Mutating a minibinder against the thioredoxin-like protein YdfQ

The target was YdfQ, a thioredoxin-like protein from Prolixibacter, or possibly one domain of it. Its sequence was: MHFEELVETEALVLLYFTGPNCSVCHVLRPKVEALVQSEFPKVAFRAVSVDQEPELAASFSVFTVPTVIFFAEGKETFRKVRAFSLDELQGDMSRIYRFFED

The starting design, a helical minibinder of 93 residues, was: NEEDDDSLTDFMDYLLLILIAEKVFAKYERGEISYEEAMRKLARRRELIAEAMIEAEAEEEEEDEEQRRKRRLLRRLRRRIYRLIRRVIRQNQ

Here is the predicted structure of the unmutated complex.
């Protein structure tokens, strides 16, 4: 998967960085996916395993998991590292997402 | 910065509206969307900027330098979208 190409070609992308030894990541991921599916259907959600893609994680300056990065028109708009609430994520995504609603 | 400066971050986010508006105009030029759809989408993004300007005025009883910069930026962004609207009108005849 060419995640850099995805970020550049899709209007809205949420990258979710995870790892095999991150129990918090595994609990949080389905909740983030459900939030995106229900409230942000225009957003392309993709999980990135940092153990399988270490150079990619480094290129996005991701050094800990979980990390989410939200891109709009190829531009990073925010990131959240380690502990964040779904309410905080929803609020930050909503701030940008409304620009893409007609 | 320990504390998030939401007001400045929000301003930089409004630059996304210019990127979106430019893509709408490009789609119109390529014939991918109709005149009516282009006008609607451009007007919507201009309206979002106008809403931000109203919210900015309501947040401050006394204006400081940062609020003046915020309003100047928003006025410039709204005028940039207005210019794209004028170009669509002109190209449609």
């Amino acid at each position: 998967m060419h995640f850099e190409e995805l970020v550049e070609t899709e209007a809205l992308v949420l990258l979710y960085f995870t790892g095999p030894n991150c129990s918090v990541c595994h609990v949080l991921r389905p909740k983030v996916e459900a939030l995106v599916q229900s409230e942000f259907p225009k957003v392309a959600f993709r999980a990135v395993s940092v153990d399988q893609e270490p150079e990619l994680a480094a290129s996005f300056s991701v050094f800990t998991v979980p990390t989410v990065i939200f891109f709009a028109e190829g531009k990073e708009t925010f990131r959240k590292v380690r502990a964040f609430s779904l309410d905080e994520l929803q609020g930050d995504m909503s701030r940008i997402y409304r620009f893409f609603e007609d | 910065n320990e504390e998030d400066d939401d007001s400045l971050t929000d301003f930089m986010d409004y630059l996304l509206l210019i990127l979106i508006a430019e893509k709408v105009f490009a789609k119109y030029e390529r014939g991918e969307i109709s005149y009516e759809e282009a006008m609607r989408k451009l007007a919507r993004r201009r309206e979002l900027i106008a809403e931000a300007m109203i919210e900015a005025e309501a947040e401050e009883e006394e204006e400081d330098e940062e609020q003046r910069r915020k309003r100047r930026l928003l006025r410039r962004l709204r005028r940039r979208i207005y210019r794209l609207i004028r170009r669509v009108i002109r190209q449609n005849q």

The site lay at the target's C-terminal end. A helix there carried Arg95, Ile96, Arg98, Phe99 and Phe100, and ran out into an acidic tail of Glu101 and Asp102. Alongside were the strand residues Ala72, Lys75, Glu76 and Thr77, with Glu73 in a loop. The binder faced this surface with its first two helices.

All the structures and binding outcomes here were computed, and none was measured. A script chose the mutations, always in the binder, and each mutant was compared with its parent, the best design up to that point.

We begin with glutamine 67 to valine and arginine 71 to leucine, in the third helix, where neither residue had steady contact with the target. With these mutations, the modelled complex seemed more loosely bound. The new side chains were also out of reach, and although the binder's Leu19 now packed against the target's Glu73, the contacts did not explain the loss.

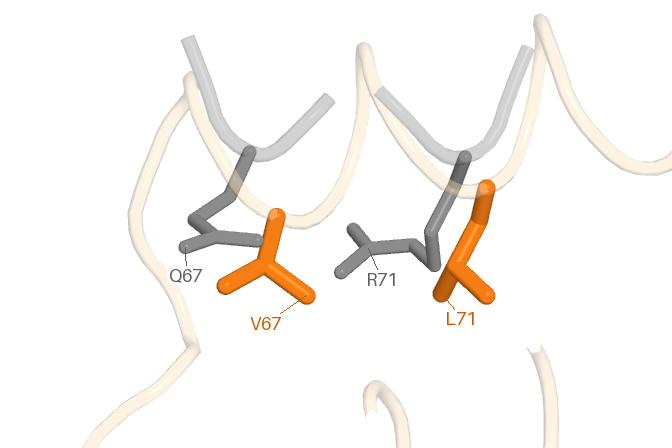
Glutamine 67 to valine and arginine 71 to leucine, with no target residue near enough to draw; in the close-ups, old side chains are gray, new ones orange and target residues blue. Each close-up shows one of several predicted models, with close polar atoms joined by dashes; the text follows the consensus of the predictions, so the two can differ.

Next came leucine 17 to phenylalanine and arginine 44 to glutamine. The leucine, in the first helix, lay against the target's Phe99, while the arginine, in the second, grazed its acidic tail. Binding was expected to fall far below the parent's. The binder could not be placed reliably, so any explanation is tentative, but a bulky ring may have crowded Phe99.

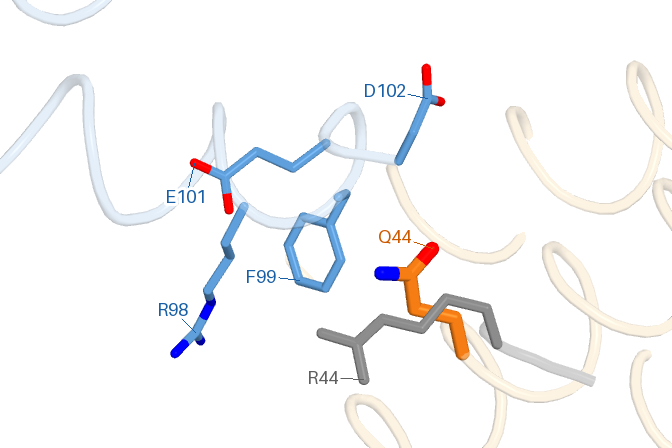
Arginine 44 to glutamine, with the target's Arg98, Phe99, Glu101 and Asp102.

Another mutant combined leucine 19 to isoleucine with arginine 45 to histidine. Leu19 only brushed the target's Glu73, whereas Arg45 made a hydrogen bond to the target's Phe99 backbone and a salt bridge to its Asp102. Against the parent, this mutant lost heavily on predicted affinity. Ile19 reached the target's Lys75, but His45 hardly met Phe99. Histidine is shorter than arginine and mostly uncharged, so the missing polar links were the likely cost.

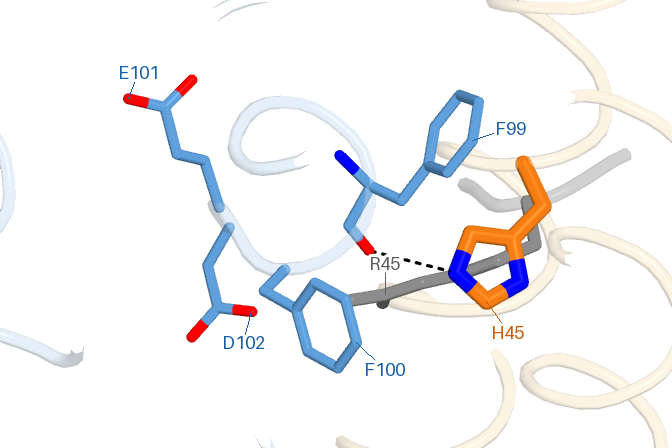
Arginine 45 to histidine, with the target's Phe99, Phe100, Glu101 and Asp102.

Then came leucine 17 to isoleucine and leucine 19 to threonine, at the positions resting on the target's Phe99 and skimming its Glu73. The modelled interaction gained strength, and this mutant became the parent. Ile17 stayed on Phe99, and Thr19 settled against Glu73. Elsewhere, the binder's Leu16 added packing with Glu73 and Phe100, and its Glu51 formed a salt bridge with the target's Arg98, while its Tyr14 let go of Arg98 and Phe99. A small polar threonine plausibly suited the charged edge of the site, though neither mutation could be credited alone.

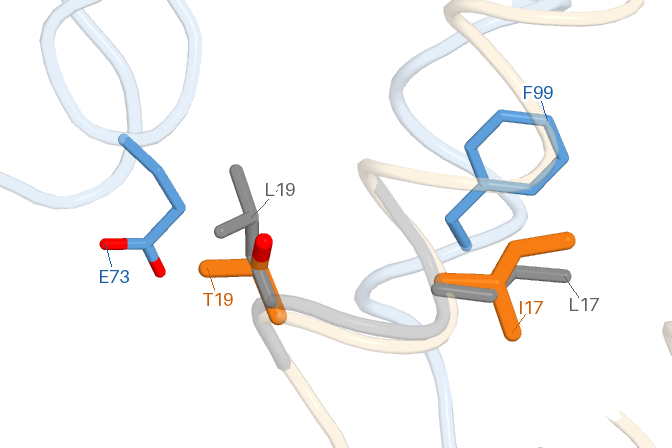
Leucine 17 to isoleucine and leucine 19 to threonine, with the target's Glu73 and Phe99.

The next pair was aspartate 6 to methionine and leucine 48 to isoleucine. Asp6 had no lasting contact, and Leu48 packed on the target's Phe99 from the second helix. With this pair, the complex was predicted to be looser. Ile48 still touched Phe99, but the binder's Glu51 lost its bridge to Arg98 as Tyr14 returned to its earlier contacts. Branching closer to the backbone may have changed how the helix sat.

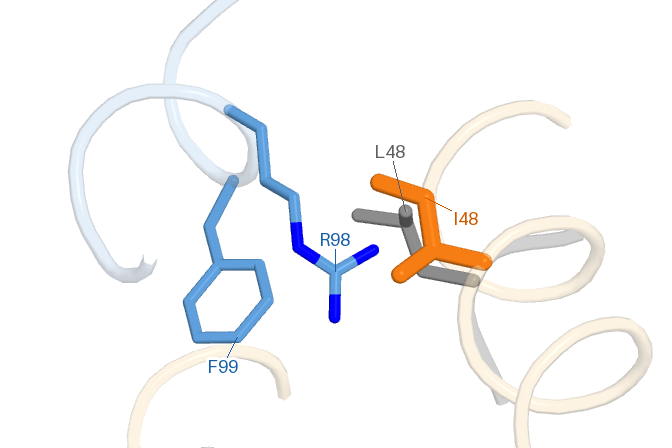
Leucine 48 to isoleucine, with the target's Arg98 and Phe99.

Leucine 16 to proline was tried with arginine 45 to lysine. Leu16 nestled among the target's Ala72, Glu73, Ile96, Phe99 and Phe100, and Arg45 held the Phe99 backbone and Asp102. Binding was expected to decrease sharply, and no trustworthy arrangement of the complex emerged. Proline probably disrupted the first helix, so this said little about lysine by itself.

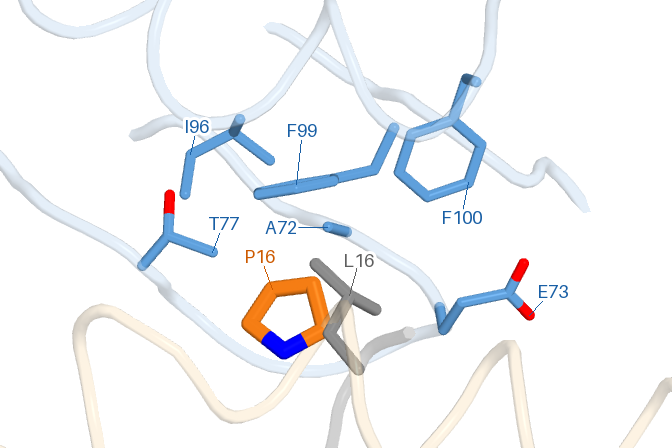
Leucine 16 to proline, with the target's Ala72, Glu73, Thr77, Ile96, Phe99 and Phe100.

Arginine 44 to lysine was paired with arginine 45 to histidine. The former arginine lightly touched the target's Arg98 and Glu101, while the latter linked to its Phe99 and Asp102. On predicted affinity, the mutant lost to the parent by a wide margin. Its position on the target was uncertain, but since lysine preserved the charge at 44, the histidine was the likelier cause.

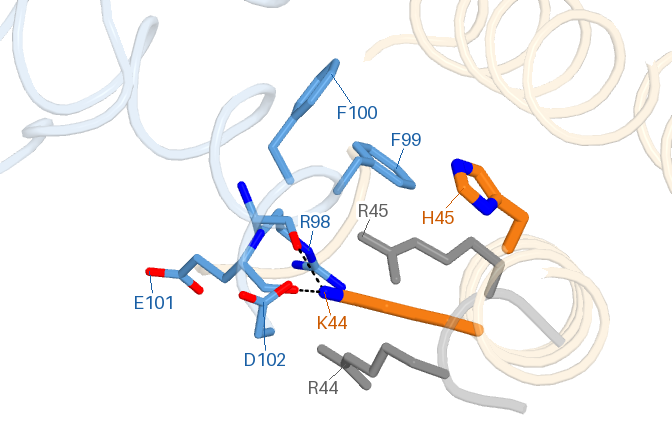
Arginine 44 to lysine and arginine 45 to histidine, with the target's Arg98 through Asp102.

Now consider arginine 40 to lysine and leucine 48 to valine. Arg40 just reached the target's Asp102, and Leu48 sat on its Phe99. The computed interaction lost a great deal of strength. Lys40 made no steady contact, and although Val48 still met Phe99, the binder lost both the Glu51 bridge to Arg98 and the packing of Leu16 on Phe100. Valine may have been too short to support the same fit.

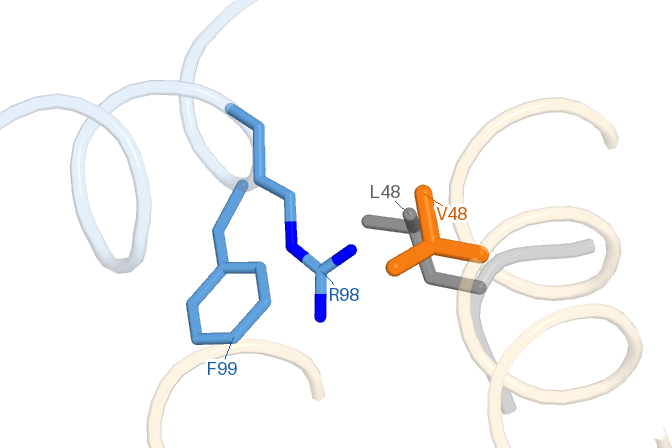
Leucine 48 to valine, with the target's Arg98 and Phe99.

Aspartate 13 to asparagine came with glutamate 51 to aspartate. Asp13 paired with the target's Arg95 and lay against Phe99, while Glu51 paired with its Arg98. With these changes, the modelled complex appeared less tightly bound. Asn13 packed on Ile96 and Phe99, but both salt bridges were gone. Presumably one side chain lacked the charge and the other the reach.

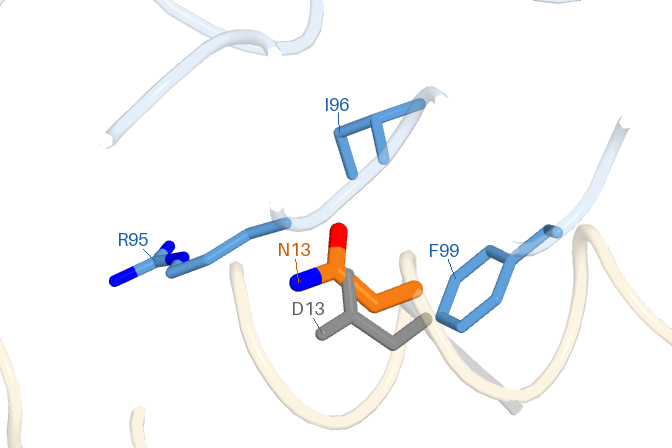
Aspartate 13 to asparagine, with the target's Arg95, Ile96 and Phe99.

The following mutant had isoleucine 17 to alanine and arginine 40 to serine, replacing a contact with the target's Phe99 and a glancing one with its Asp102. Binding was expected to decrease relative to the parent. Ala17 still touched Phe99, Ser40 had no steady partner, and the binder's Tyr14 again took over from Glu51 at the target's Arg98. A lone methyl group probably covered too little of the Phe99 ring.

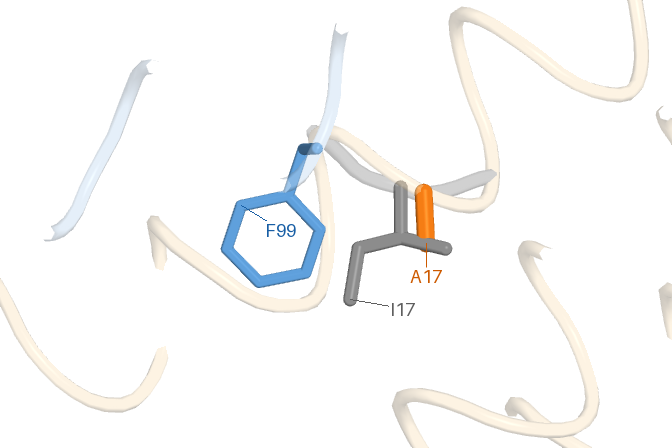
Isoleucine 17 to alanine, with the target's Phe99.

Then came leucine 16 to valine and glutamate 60 to glycine. Leu16 filled the hydrophobic patch around the target's Ala72, Ile96, Phe99 and Phe100 and also touched Glu73, while Glu60 lay in a loop without steady contact. This mutant won on predicted affinity and became the parent. Val16 kept Ala72, Phe99 and Phe100, and the target's Lys75 gained packing from the binder's Leu15 and a hydrogen bond from its Thr19. The smaller side chain may have let the helix settle toward the strand, although the glycine could also have contributed.

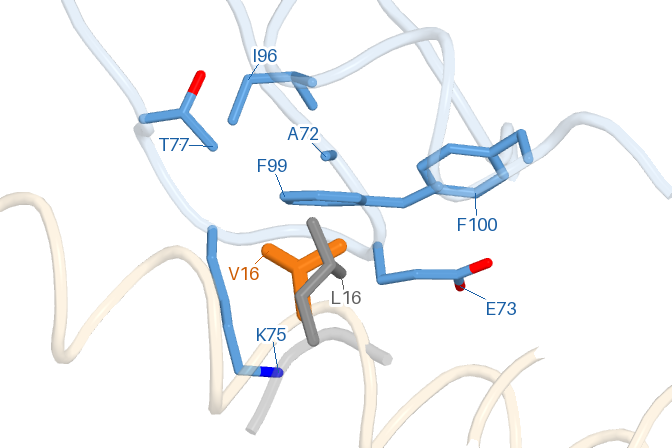
Leucine 16 to valine, with the target's Ala72, Glu73, Lys75, Thr77, Ile96, Phe99 and Phe100.

Valine 16 to leucine was combined with leucine 48 to isoleucine. Both old residues touched the target's Phe99, and the valine also met Ala72 and Phe100. The predicted interaction was much weaker than the parent's. Ile48 remained on Phe99, while Leu16 reached Glu73 and Ile96 but missed Phe100, and the binder's Leu15 and Thr19 released Lys75. That fitted the idea that valine allowed a closer approach, though isoleucine 48 had also appeared in an earlier losing mutant.

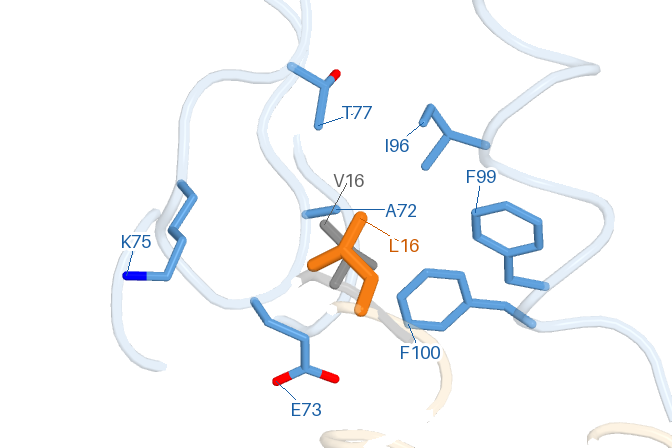
Valine 16 to leucine, with the target's Ala72, Glu73, Lys75, Thr77, Ile96, Phe99 and Phe100.

Glutamine 67 to valine and arginine 71 to leucine were tried again on this parent, where both positions still stood clear of the target. The modelled complex seemed about as tightly bound, and the parent was kept. Neither new residue made contact, so greasier side chains here apparently offered the interface nothing.

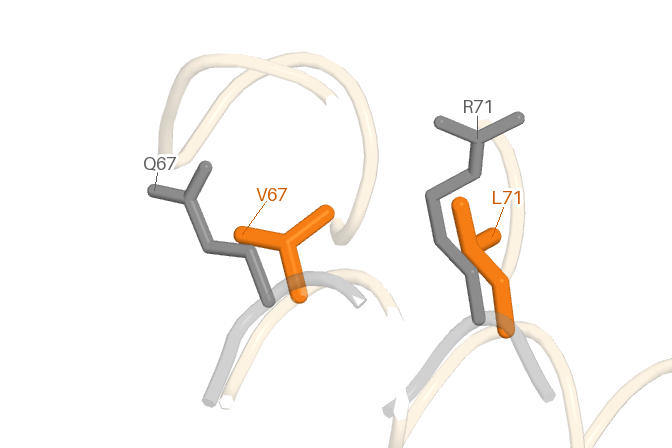
Glutamine 67 to valine and arginine 71 to leucine, with no target residue close enough to show.

Next were aspartate 13 to proline and glutamate 51 to tyrosine, replacing the partners of the target's Arg95 and Arg98. Binding was expected to drop steeply. Pro13 lay against Ile96 and Phe99, and Tyr51 found no stable contact. Both salt bridges had again disappeared, and proline may have strained the helix as well.

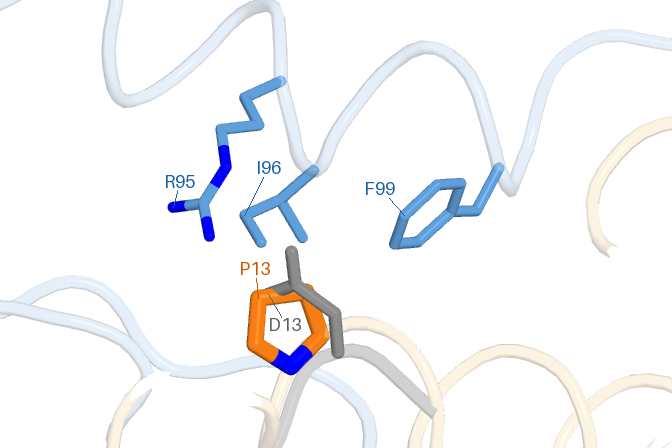
Aspartate 13 to proline, with the target's Arg95, Ile96 and Phe99.

Methionine 12 to leucine went with leucine 48 to phenylalanine. Met12 rested on the target's Lys75, and Leu48 on its Phe99. Against the parent, the mutant lost on computed affinity. Leu12 only skimmed Glu76 and Thr77, and while Phe48 packed on Arg98 and Phe99, the binder's Val16 came away from Phe99. The larger ring may have gained its contact at the other helix's expense.

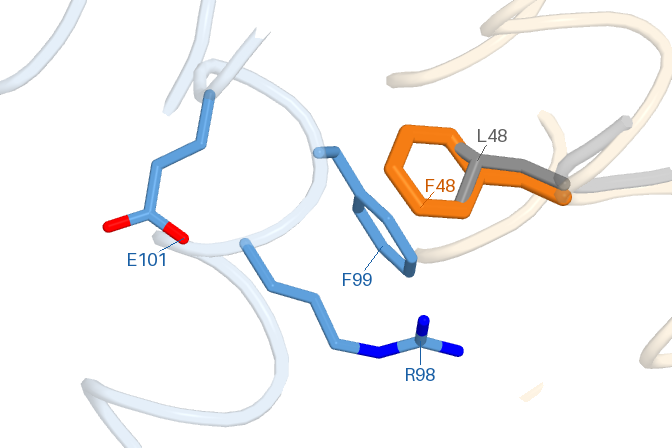
Leucine 48 to phenylalanine, with the target's Arg98, Phe99 and Glu101.

Threonine 9 to glutamine was made with glutamate 66 to valine. Thr9 brushed the target's Arg95 from the first helix, and Glu66, in the third, had no steady partner. The predicted interaction roughly kept the strength of the parent, which stayed in place. Gln9 packed on Arg95 and formed a hydrogen bond to the target's Thr77 backbone. At the rim, such a bond may do little more than replace one to water.

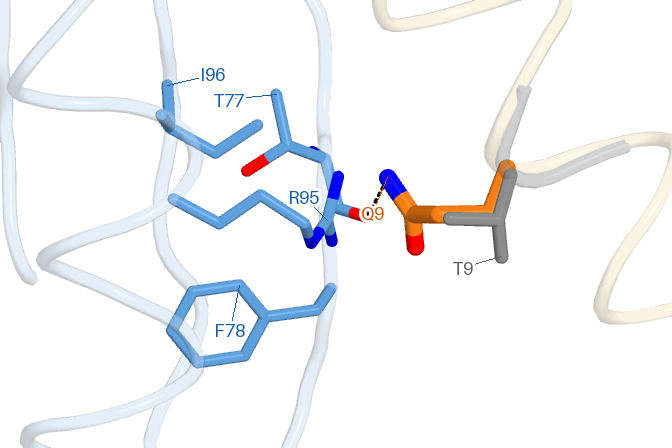
Threonine 9 to glutamine, with the target's Thr77, Phe78, Arg95 and Ile96.

Aspartate 13 to lysine was paired with arginine 40 to valine. The aspartate bridged to the target's Arg95, and the arginine had a marginal contact with its Asp102. With these mutations, the modelled complex seemed far looser, and the binder had no dependable placement. A positive charge facing Arg95 would plausibly have turned attraction into repulsion.

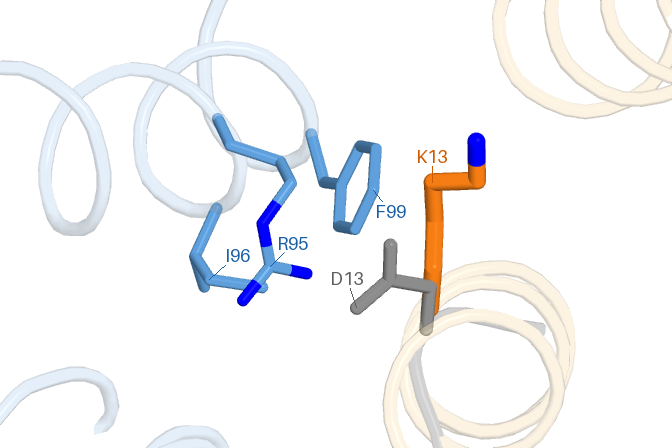
Aspartate 13 to lysine, with the mutant laid onto the parent's pose beside the target's Arg95, Ile96 and Phe99.

Arginine 45 to histidine was also combined with glutamate 51 to arginine. The old residues had bridged to the target's Asp102 and Arg98, respectively. Binding was expected to decrease greatly. His45 kept the hydrogen bond to the Phe99 backbone, but neither salt bridge survived, and the binder shifted, taking its Val16 off the target's Ala72 and Phe99. The backbone bond apparently could not make up for the lost charge pairs.

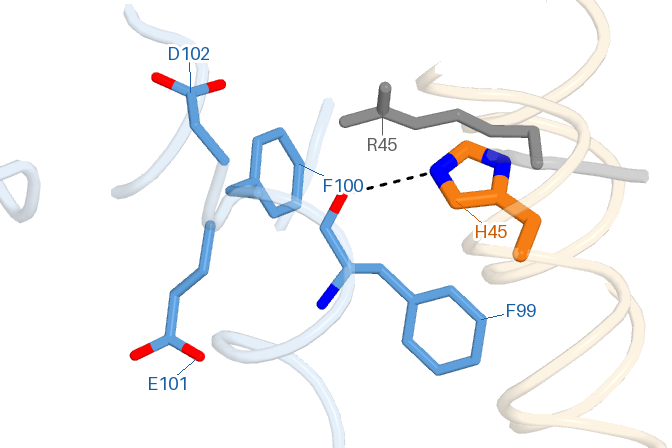
Arginine 45 to histidine, with the target's Phe99, Phe100, Glu101 and Asp102.

Methionine 12 to tyrosine came with arginine 45 to histidine. Met12 lay along the target's Lys75, while Arg45 held its Phe99 backbone and Asp102. The mutant lost badly to the parent on predicted affinity. Tyr12 packed on the target's Glu76 and Thr77 and bonded to their backbone, but His45 merely rested on Phe99. The new strand contacts seemingly could not replace the hold on the tail.

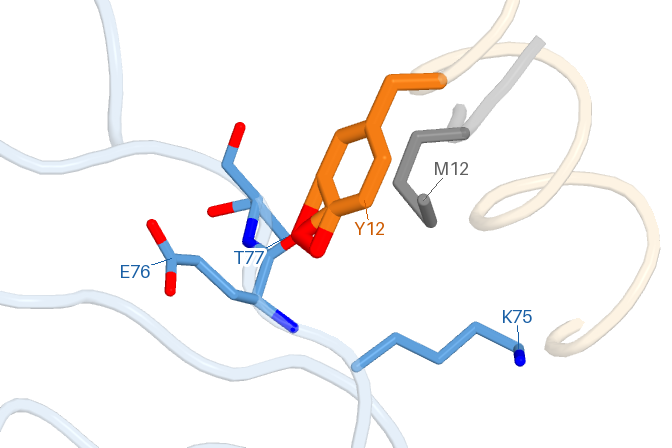
Methionine 12 to tyrosine, with the target's Lys75, Glu76 and Thr77.

The best design overall therefore carried leucine 16 to valine, leucine 17 to isoleucine, leucine 19 to threonine and glutamate 60 to glycine. It was predicted to bind better than the start, with a confidently modelled interface. Its sequence was: NEEDDDSLTDFMDYLVIITIAEKVFAKYERGEISYEEAMRKLARRRELIAEAMIEAEAEGEEEDEEQRRKRRLLRRLRRRIYRLIRRVIRQNQ

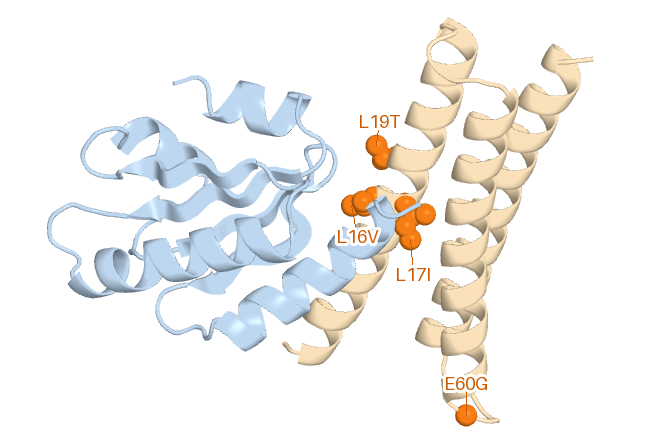
The whole final complex, with the target pale blue, the binder pale orange and the side chains that differ from the start as orange spheres.

So what did this target want? Because mutations came in pairs, the preferences at single positions remain inferences. The predictions favored medium-sized aliphatic side chains around the target's Phe99 and Phe100, supplied by the binder's Val16, Ile17, Ile20 and Leu48. Mutants with aromatic rings at 17 or 48 fared worse, as did those with alanine at 17, or valine or isoleucine at 48.

Around that core, the predictions favored matching charges: the binder's Asp13 for the target's Arg95, Glu51 for Arg98, and above all Arg45 for Asp102 and the Phe99 backbone. Every mutant lacking Arg45 was predicted to bind far worse. The binder's Lys41 and Lys23, never mutated, also paired with Asp102 and Glu73. Along the strand, the preferred design laid its Met12 and Leu15 against the target's Lys75 and offered it a hydrogen bond from the small, polar Thr19. The predictions argued against prolines in the first helix, against positive charges facing the target's arginines, and against giving up a salt bridge for extra contacts at the rim.